# Designing a nanobody against an Smr domain-containing protein

The target is an Smr domain-containing protein from Bacillota.

Target sequence: MRLINIEHGYPKVEEAIKKLKFELSTLRRIGVREVKVIHGYGSSGTGGSIRQAAHRYLSEQQRIGRIKNFCAGESFGPFEAAGRKMLELSPGLRKDPDWGRQNDGITIVLLR

Starting nanobody, numbered sequentially along the chain like the target: EVQLVESGGGLVQAGGSLRLSCVASGITISGSSLAWYRQPPGNERDWVATIRGSSTAYADSVKGRFTVSRDNAKNTLYLQMNSLEPEDTATYYCWDARNKIWGQGTLVTVSS

In silico complex, binder last:
Amino acid sequence: MRLINIEHGYPKVEEAIKKLKFELSTLRRIGVREVKVIHGYGSSGTGGSIRQAAHRYLSEQQRIGRIKNFCAGESFGPFEAAGRKMLELSPGLRKDPDWGRQNDGITIVLLR
Amino acid sequence: EVQLVESGGGLVQAGGSLRLSCVASGITISGSSLAWYRQPPGNERDWVATIRGSSTAYADSVKGRFTVSRDNAKNTLYLQMNSLEPEDTATYYCWDARNKIWGQGTLVTVSS
């Protein structure tokens, strides 16, 4: 699984999303299928905004068919339908260290 | 200060049983999602089991052999491990998702 850290350096939301767009496009082009986006949550006062903007972008990418699915880290576990759907699409995700951890600082993305 | 302390690890013969405990201090565990993870030698930390409310979930490799439970009066999370195999050898960690804290780990060694 490839990592994209869009929280590093505490960027403004616009800068973080520009990085996300660029890195996802690059990874999709080279055939990467599973991505973990590290966006943080609330601790610096900007993590919530970056997370929200990243989820808006990913929702749109899913709607237009560029990504297969994504799952918020807090839902990435056995008790949430969203997490179970990710395992249906990619069973190897069960081995990820964030499975079941409710880590709200990350989001899991499945590229087409 | 919030702290999780695991105990009950040790050396056991294949086919044997162990009961691990994770005692919480500085918090009440009754409202938390609690989990066990394990780290085999030279490997990453793998999810084992989670308890949230009355619901439990298990990794396929331990289903039917391990049971997660808790005792709210003792503020303690348990892992009952039966029919142990050498592949269960690992350091076992408890995780509290609400407080985002790990225990220090307890080593389980299963010999053949």

Every structure here is a computed model, and every binding outcome is a prediction drawn from those models, not a measurement.

## The CDRs and the target's loops

The first variant, R52Y/K100L, replaced two positive residues of the binder. R52 in CDR2 lay against target F79 and formed a salt bridge with E80, while K100 in CDR3 paired with target D104. Predicted binding was reduced relative to the starting design, which remained the reference, the best design so far. The variant had no reliable pose. Neither new side chain can form a salt bridge, a likely cost, though the two edits could not be separated.

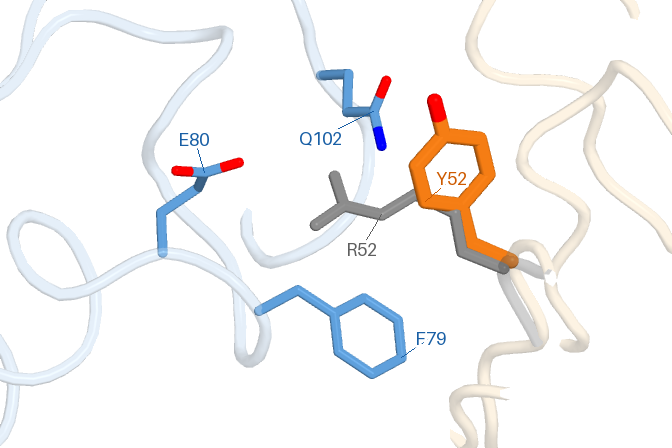
R52Y laid onto the reference pose near target F79, E80 and Q102, with the old side chain gray, the new one orange and target residues blue. In every panel, a dashed line is a polar contact in that particular model; only those that persist from model to model count as bonds in the text.

S33Y/R52Q combined another edit at R52 with one at CDR1's S33, which hydrogen-bonded to target Q102. It came out behind in the prediction, without a dependable placement. Glutamine lacks the charge to pair with E80, and tyrosine may have been too large for the serine's space.

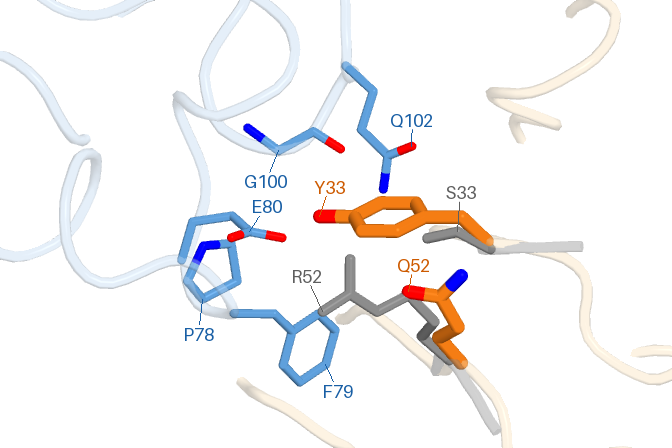
S33Y/R52Q laid onto the reference pose near target F79, E80 and Q102.

In S55T/A57Y, both edits fell in CDR2, where S55 touched target F79 and A57 touched P78 and F79. The pair was predicted to destabilize the complex, and the model settled on no clear arrangement. A tyrosine ring in place of a methyl group plausibly crowded the target loop, although T55 may have contributed.

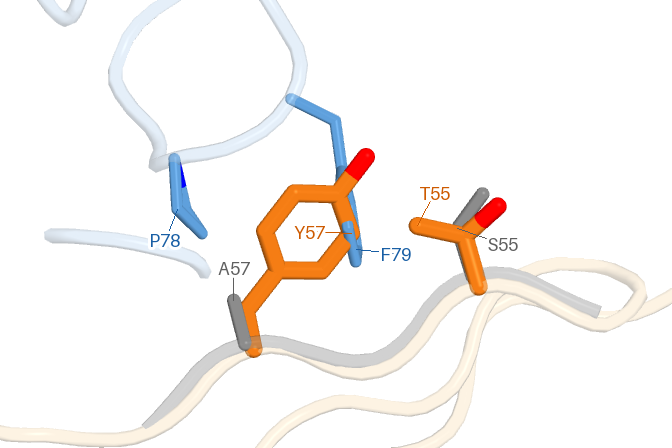
S55T/A57Y laid onto the reference pose beside target P78 and F79.

S33L changed only the serine that bonded to target Q102. Predicted binding fell, and the pose was again uncertain. Leucine is larger and has no hydroxyl, so the site may need a compact side chain, a polar one, or both.

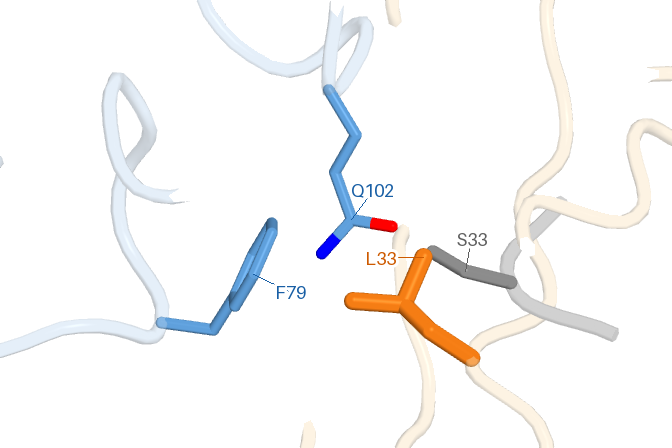
S33L beside target F79 and Q102.

S33T/A59E edited the same serine along with CDR2's A59, which had no lasting contact with the target. This variant came out ahead in the prediction and became the reference. T33 only grazed target Q102, but E59 formed a salt bridge with R94 in a target helix. The added charge pair is the likelier explanation, though neither edit was tested alone.

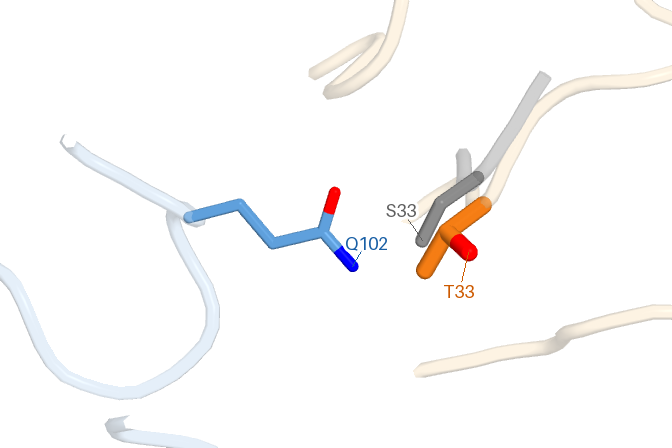
S33T beside target Q102.

## CDR2 and target F79

T50A/S55K altered two CDR2 residues that rested on target F79. Predicted binding improved greatly, and both edits were carried into the new reference. A50 and K55 still touched F79, while binder T33 gained contact with that ring and a hydrogen bond to target Q102. A smaller residue at 50 may have let the loop seat more closely, and lysine's long hydrocarbon stem can lie against an aromatic ring. Either or both could have mattered.

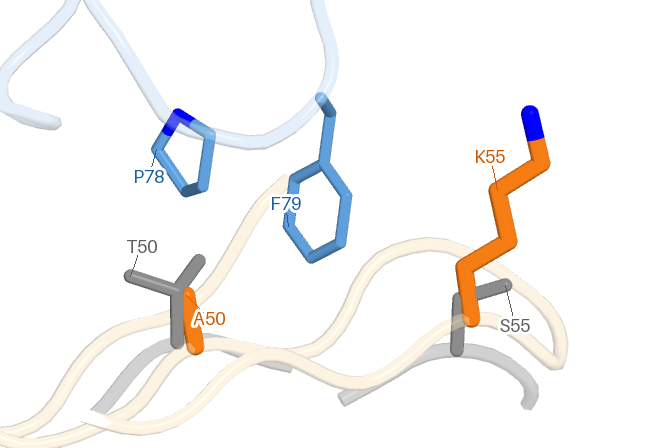
T50A/S55K beside target P78 and F79.

T56I replaced a CDR2 threonine that only brushed target F79. Predicted binding was essentially unchanged, so the reference stayed. Isoleucine was just as peripheral, probably leaving its extra hydrophobic surface unused. A hydrogen bond that the reference made from binder K100 to the backbone of target Q102 disappeared at no evident cost.

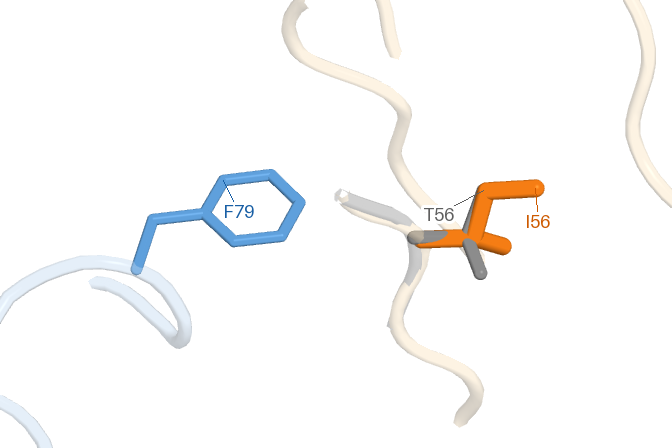
T56I beside target F79.

## CDR3 and the target's R101 loop

A97Q/K100I changed two CDR3 residues. A97 sat against target Q102, and K100 bonded to the Q102 backbone and paired with D104. The variant came out far behind in the prediction and had no trustworthy pose. Glutamine may not have fitted where alanine did, and isoleucine could make neither of the lysine's polar contacts.

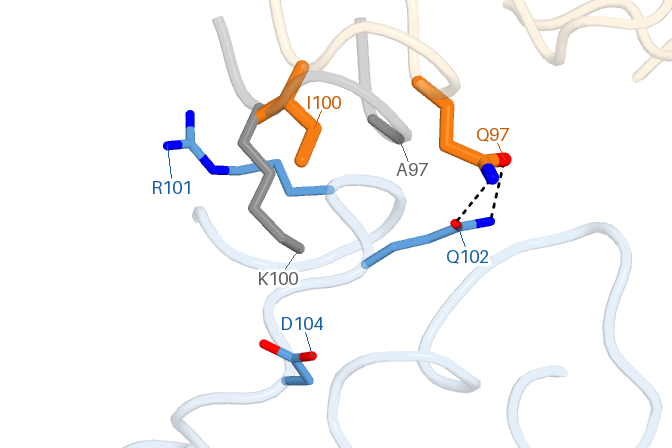
A97Q/K100I near target R101, Q102 and D104.

W95R/K100L replaced that lysine together with CDR3's W95, which lay against target R101 and hydrogen-bonded to its backbone. These edits were predicted to destabilize the complex severely, and no convincing arrangement emerged. An aromatic ring is a good partner for arginine, whereas a second arginine would tend to repel it. The loss of K100's contacts may have added to the penalty.

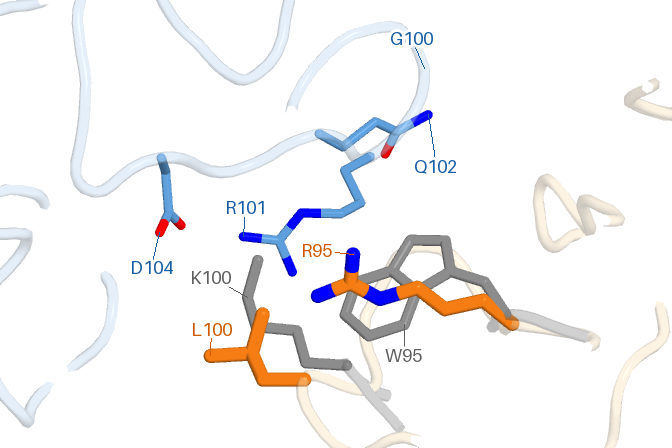
W95R/K100L laid onto the reference pose near target R101, Q102 and D104.

## The two sides of the interface

K55R exchanged the CDR2 lysine on target F79 for another long, positive residue. The prediction hardly moved, and K55 was retained. R55 kept the contact and added a hydrogen bond to the F79 backbone, but it also came close to target R84. Repulsion between the two arginines may have offset the new bond.

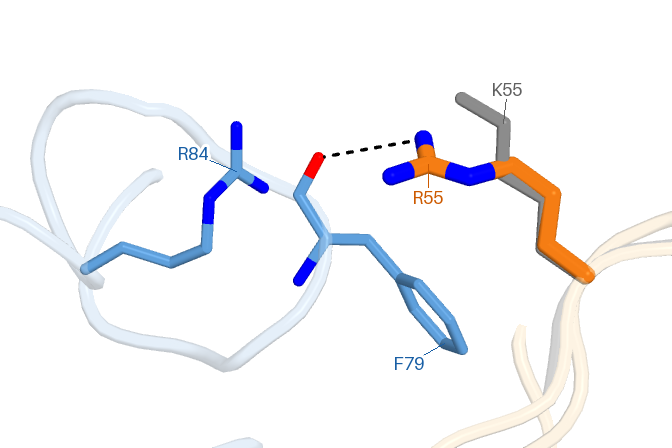
K55R near target F79 and R84.

A50G/I51W edited neighbors in CDR2, of which A50 pressed on target F79 and I51 scarcely reached it. Predicted binding was sharply reduced. Both new residues made only marginal contact with F79. Binder T33 gained packing against target Q102, while K100 lost its bond to that residue's backbone. Removing the methyl group probably left the ring less supported, and the bulky tryptophan may have distorted CDR2.

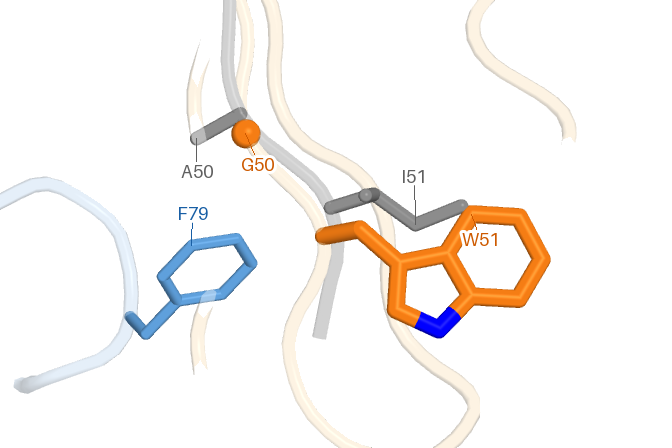
A50G/I51W beside target F79.

W95F put a smaller aromatic residue in place of the tryptophan that contacted both the side chain and backbone of target R101. It came out about level in the prediction and was not adopted. F95 still lay against R101, but the backbone hydrogen bond was gone, as was binder T33's bond to target Q102. This suggests that the aromatic face mattered more than the tryptophan's hydrogen bond.

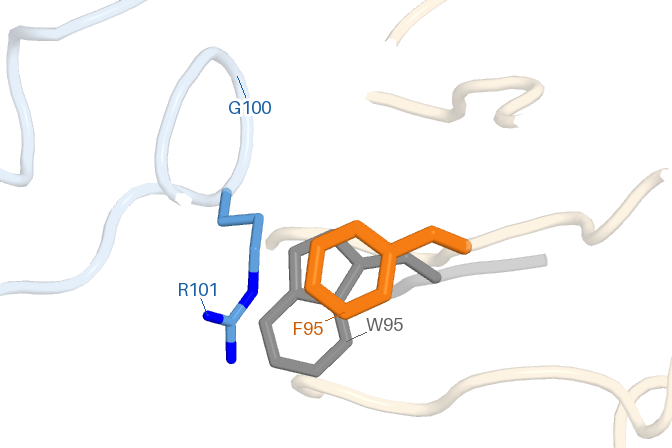
W95F beside target G100 and R101.

T33S/A50T restored two starting residues. In the reference, both positions touched target F79, and T33 also bonded to Q102. The reversal was predicted to destabilize the complex. T50 still met F79, but S33 lost the ring and barely reached Q102, and binder K100 lost its bond to the Q102 backbone. Because K55 and E59 were still present, the choices at 33 and 50 appeared to matter in their own right, at least as a pair.

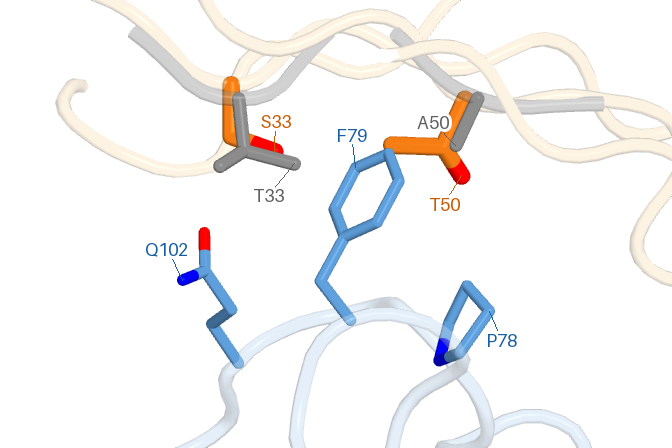
T33S/A50T near target P78, F79 and Q102.

R52Y/A97D changed the binder's contact with target F79 and E80 together with the alanine against Q102. Predicted binding dropped steeply, and the nanobody could not be placed with confidence. Tyrosine gave up the E80 salt bridge, while aspartate brought size and charge to a seemingly tight site. The share due to each was unresolved.

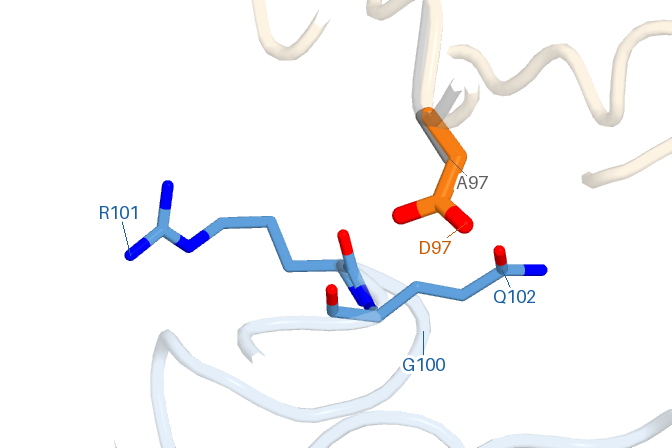
A97D laid onto the reference pose near target G100, R101 and Q102.

## Close packing against the target's loops

A57P replaced the CDR2 alanine that touched target P78 and F79. It came out behind in the prediction. Proline kept both contacts, yet binder T33 lost its hydrogen bond to target Q102. The local contacts did not explain the result; proline's rigid ring and missing backbone NH may have shifted CDR2.

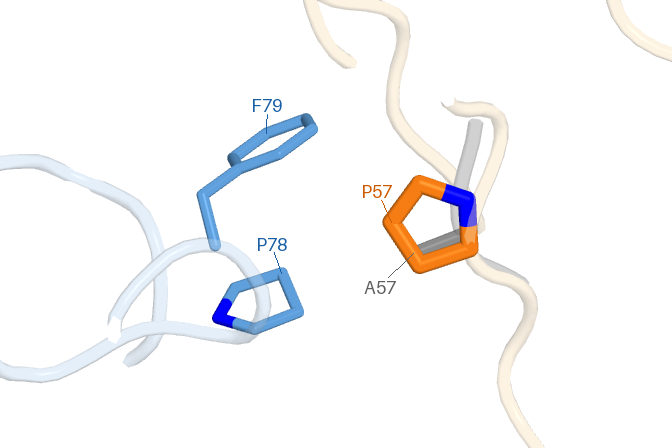
A57P beside target P78 and F79.

R52L/A57L placed leucines at two positions facing target F79, where R52 had also paired with E80 and A57 had also met P78. Predicted binding was greatly reduced, with no well-defined pose. Extra hydrophobic bulk apparently could not make up for a lost salt bridge, and it may itself have crowded the loop at position 57.

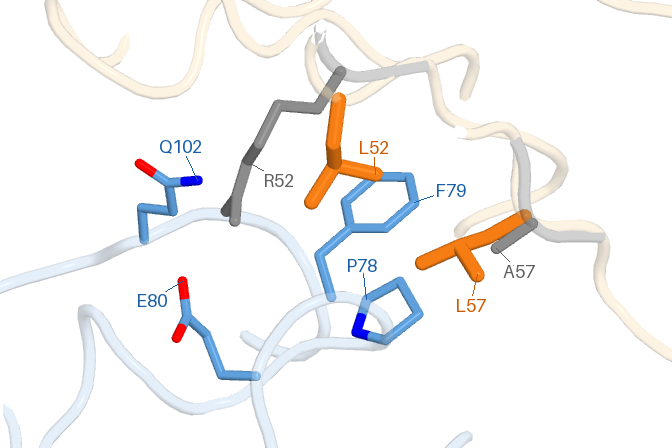
R52L/A57L laid onto the reference pose near target P78, F79 and E80.

I51M changed only the CDR2 isoleucine at the fringe of target F79. Predicted binding stayed about the same, and the reference stood. Methionine made equally little contact, suggesting that this position tolerated a similarly sized hydrophobic residue but gained nothing from it.

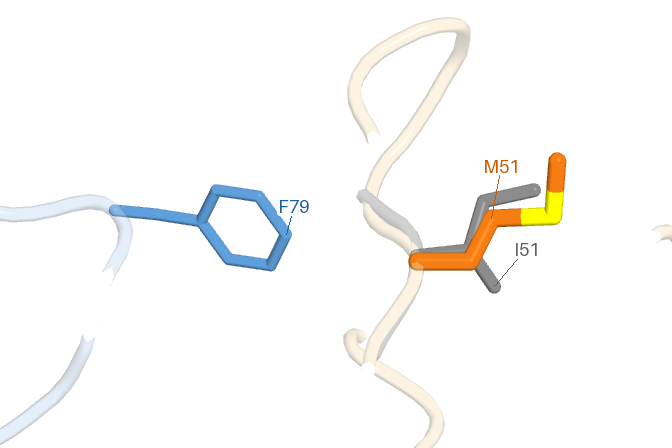
I51M beside target F79.

A97L enlarged the CDR3 alanine against target Q102. This single edit was predicted to destabilize the complex strongly. L97 reached both R101 and Q102, and binder R52 gained a bond to the target's F79 backbone. However, binder T33 lost its bond to Q102, and framework Y37 lost its bonds to the backbone of target G100 and R101. Leucine probably pushed the loop out of position, consistent with the poor predictions for the variants carrying glutamine or aspartate here.

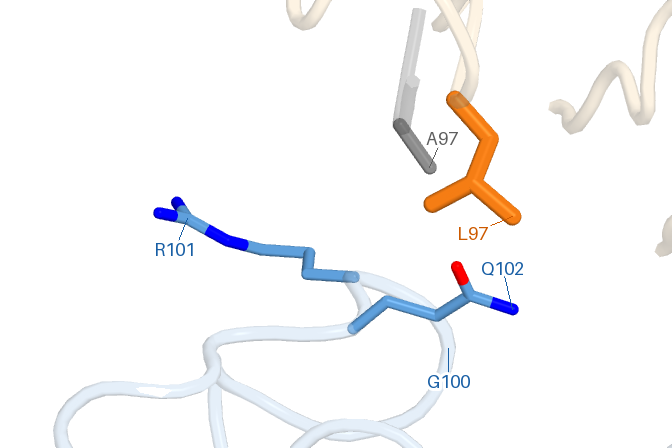
A97L beside target G100, R101 and Q102.

A50S added a hydroxyl to the CDR2 alanine resting on target F79. The variant came out ahead in the prediction and became the reference. S50 kept that contact and showed no new hydrogen bond to the target, so the contacts did not account for the gain. Serine may simply have filled the space better than alanine without threonine's branching.

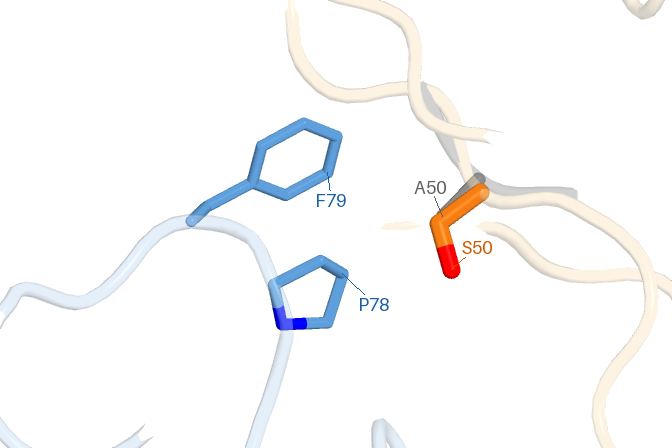
A50S beside target P78 and F79.

## What the target wants from a binder

The best design overall carried S33T/T50S/S55K/A59E. It came out far ahead of the starting nanobody in the prediction, with a confidently modeled interface.

Final sequence: EVQLVESGGGLVQAGGSLRLSCVASGITISGSTLAWYRQPPGNERDWVASIRGSKTAYEDSVKGRFTVSRDNAKNTLYLQMNSLEPEDTATYYCWDARNKIWGQGTLVTVSS

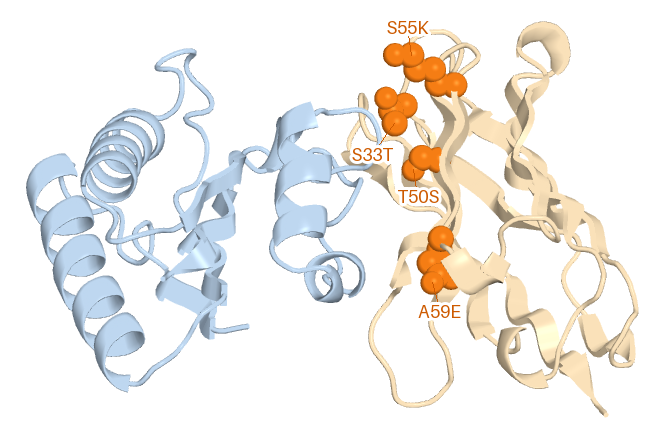
The whole final complex, with the target pale blue, the binder pale orange and the side chains that differ from the start as orange spheres.

The predictions favor a close fit around target F79, made by compact binder residues T33, S50 and A57 and the long side chains of R52 and K55. At 33, threonine also offered a hydroxyl to target Q102. Serine did best at 50, and lysine and arginine were about equal at 55. Two salt bridges accompanied this packing, from binder R52 to target E80 and from binder E59 to target R94. Every variant lacking R52 fell behind in the prediction, although each carried a second edit.

At the target's R101 loop, the predictions favor an aromatic residue at binder position 95 and a small alanine at 97. The binder's framework contributed too: Y37 bonded to the backbone of target W99, G100 and R101, and both Y37 and W102 lay against R101. Binder W47 met target P78 and W99, and binder E44 met P97. These framework residues were never edited, so their importance was inferred from contacts alone. Binder K100 is less certain, since the variants replacing it did poorly but all had other edits, and it was not among the final design's steady contacts.

The predictions argue against bulky residues at binder positions 33, 57 and 97, against proline at 57, and, more tentatively, against glycine at 50, tryptophan at 51 or arginine at 95. Modest hydrophobic swaps at the peripheral positions 51 and 56 offered no predicted benefit.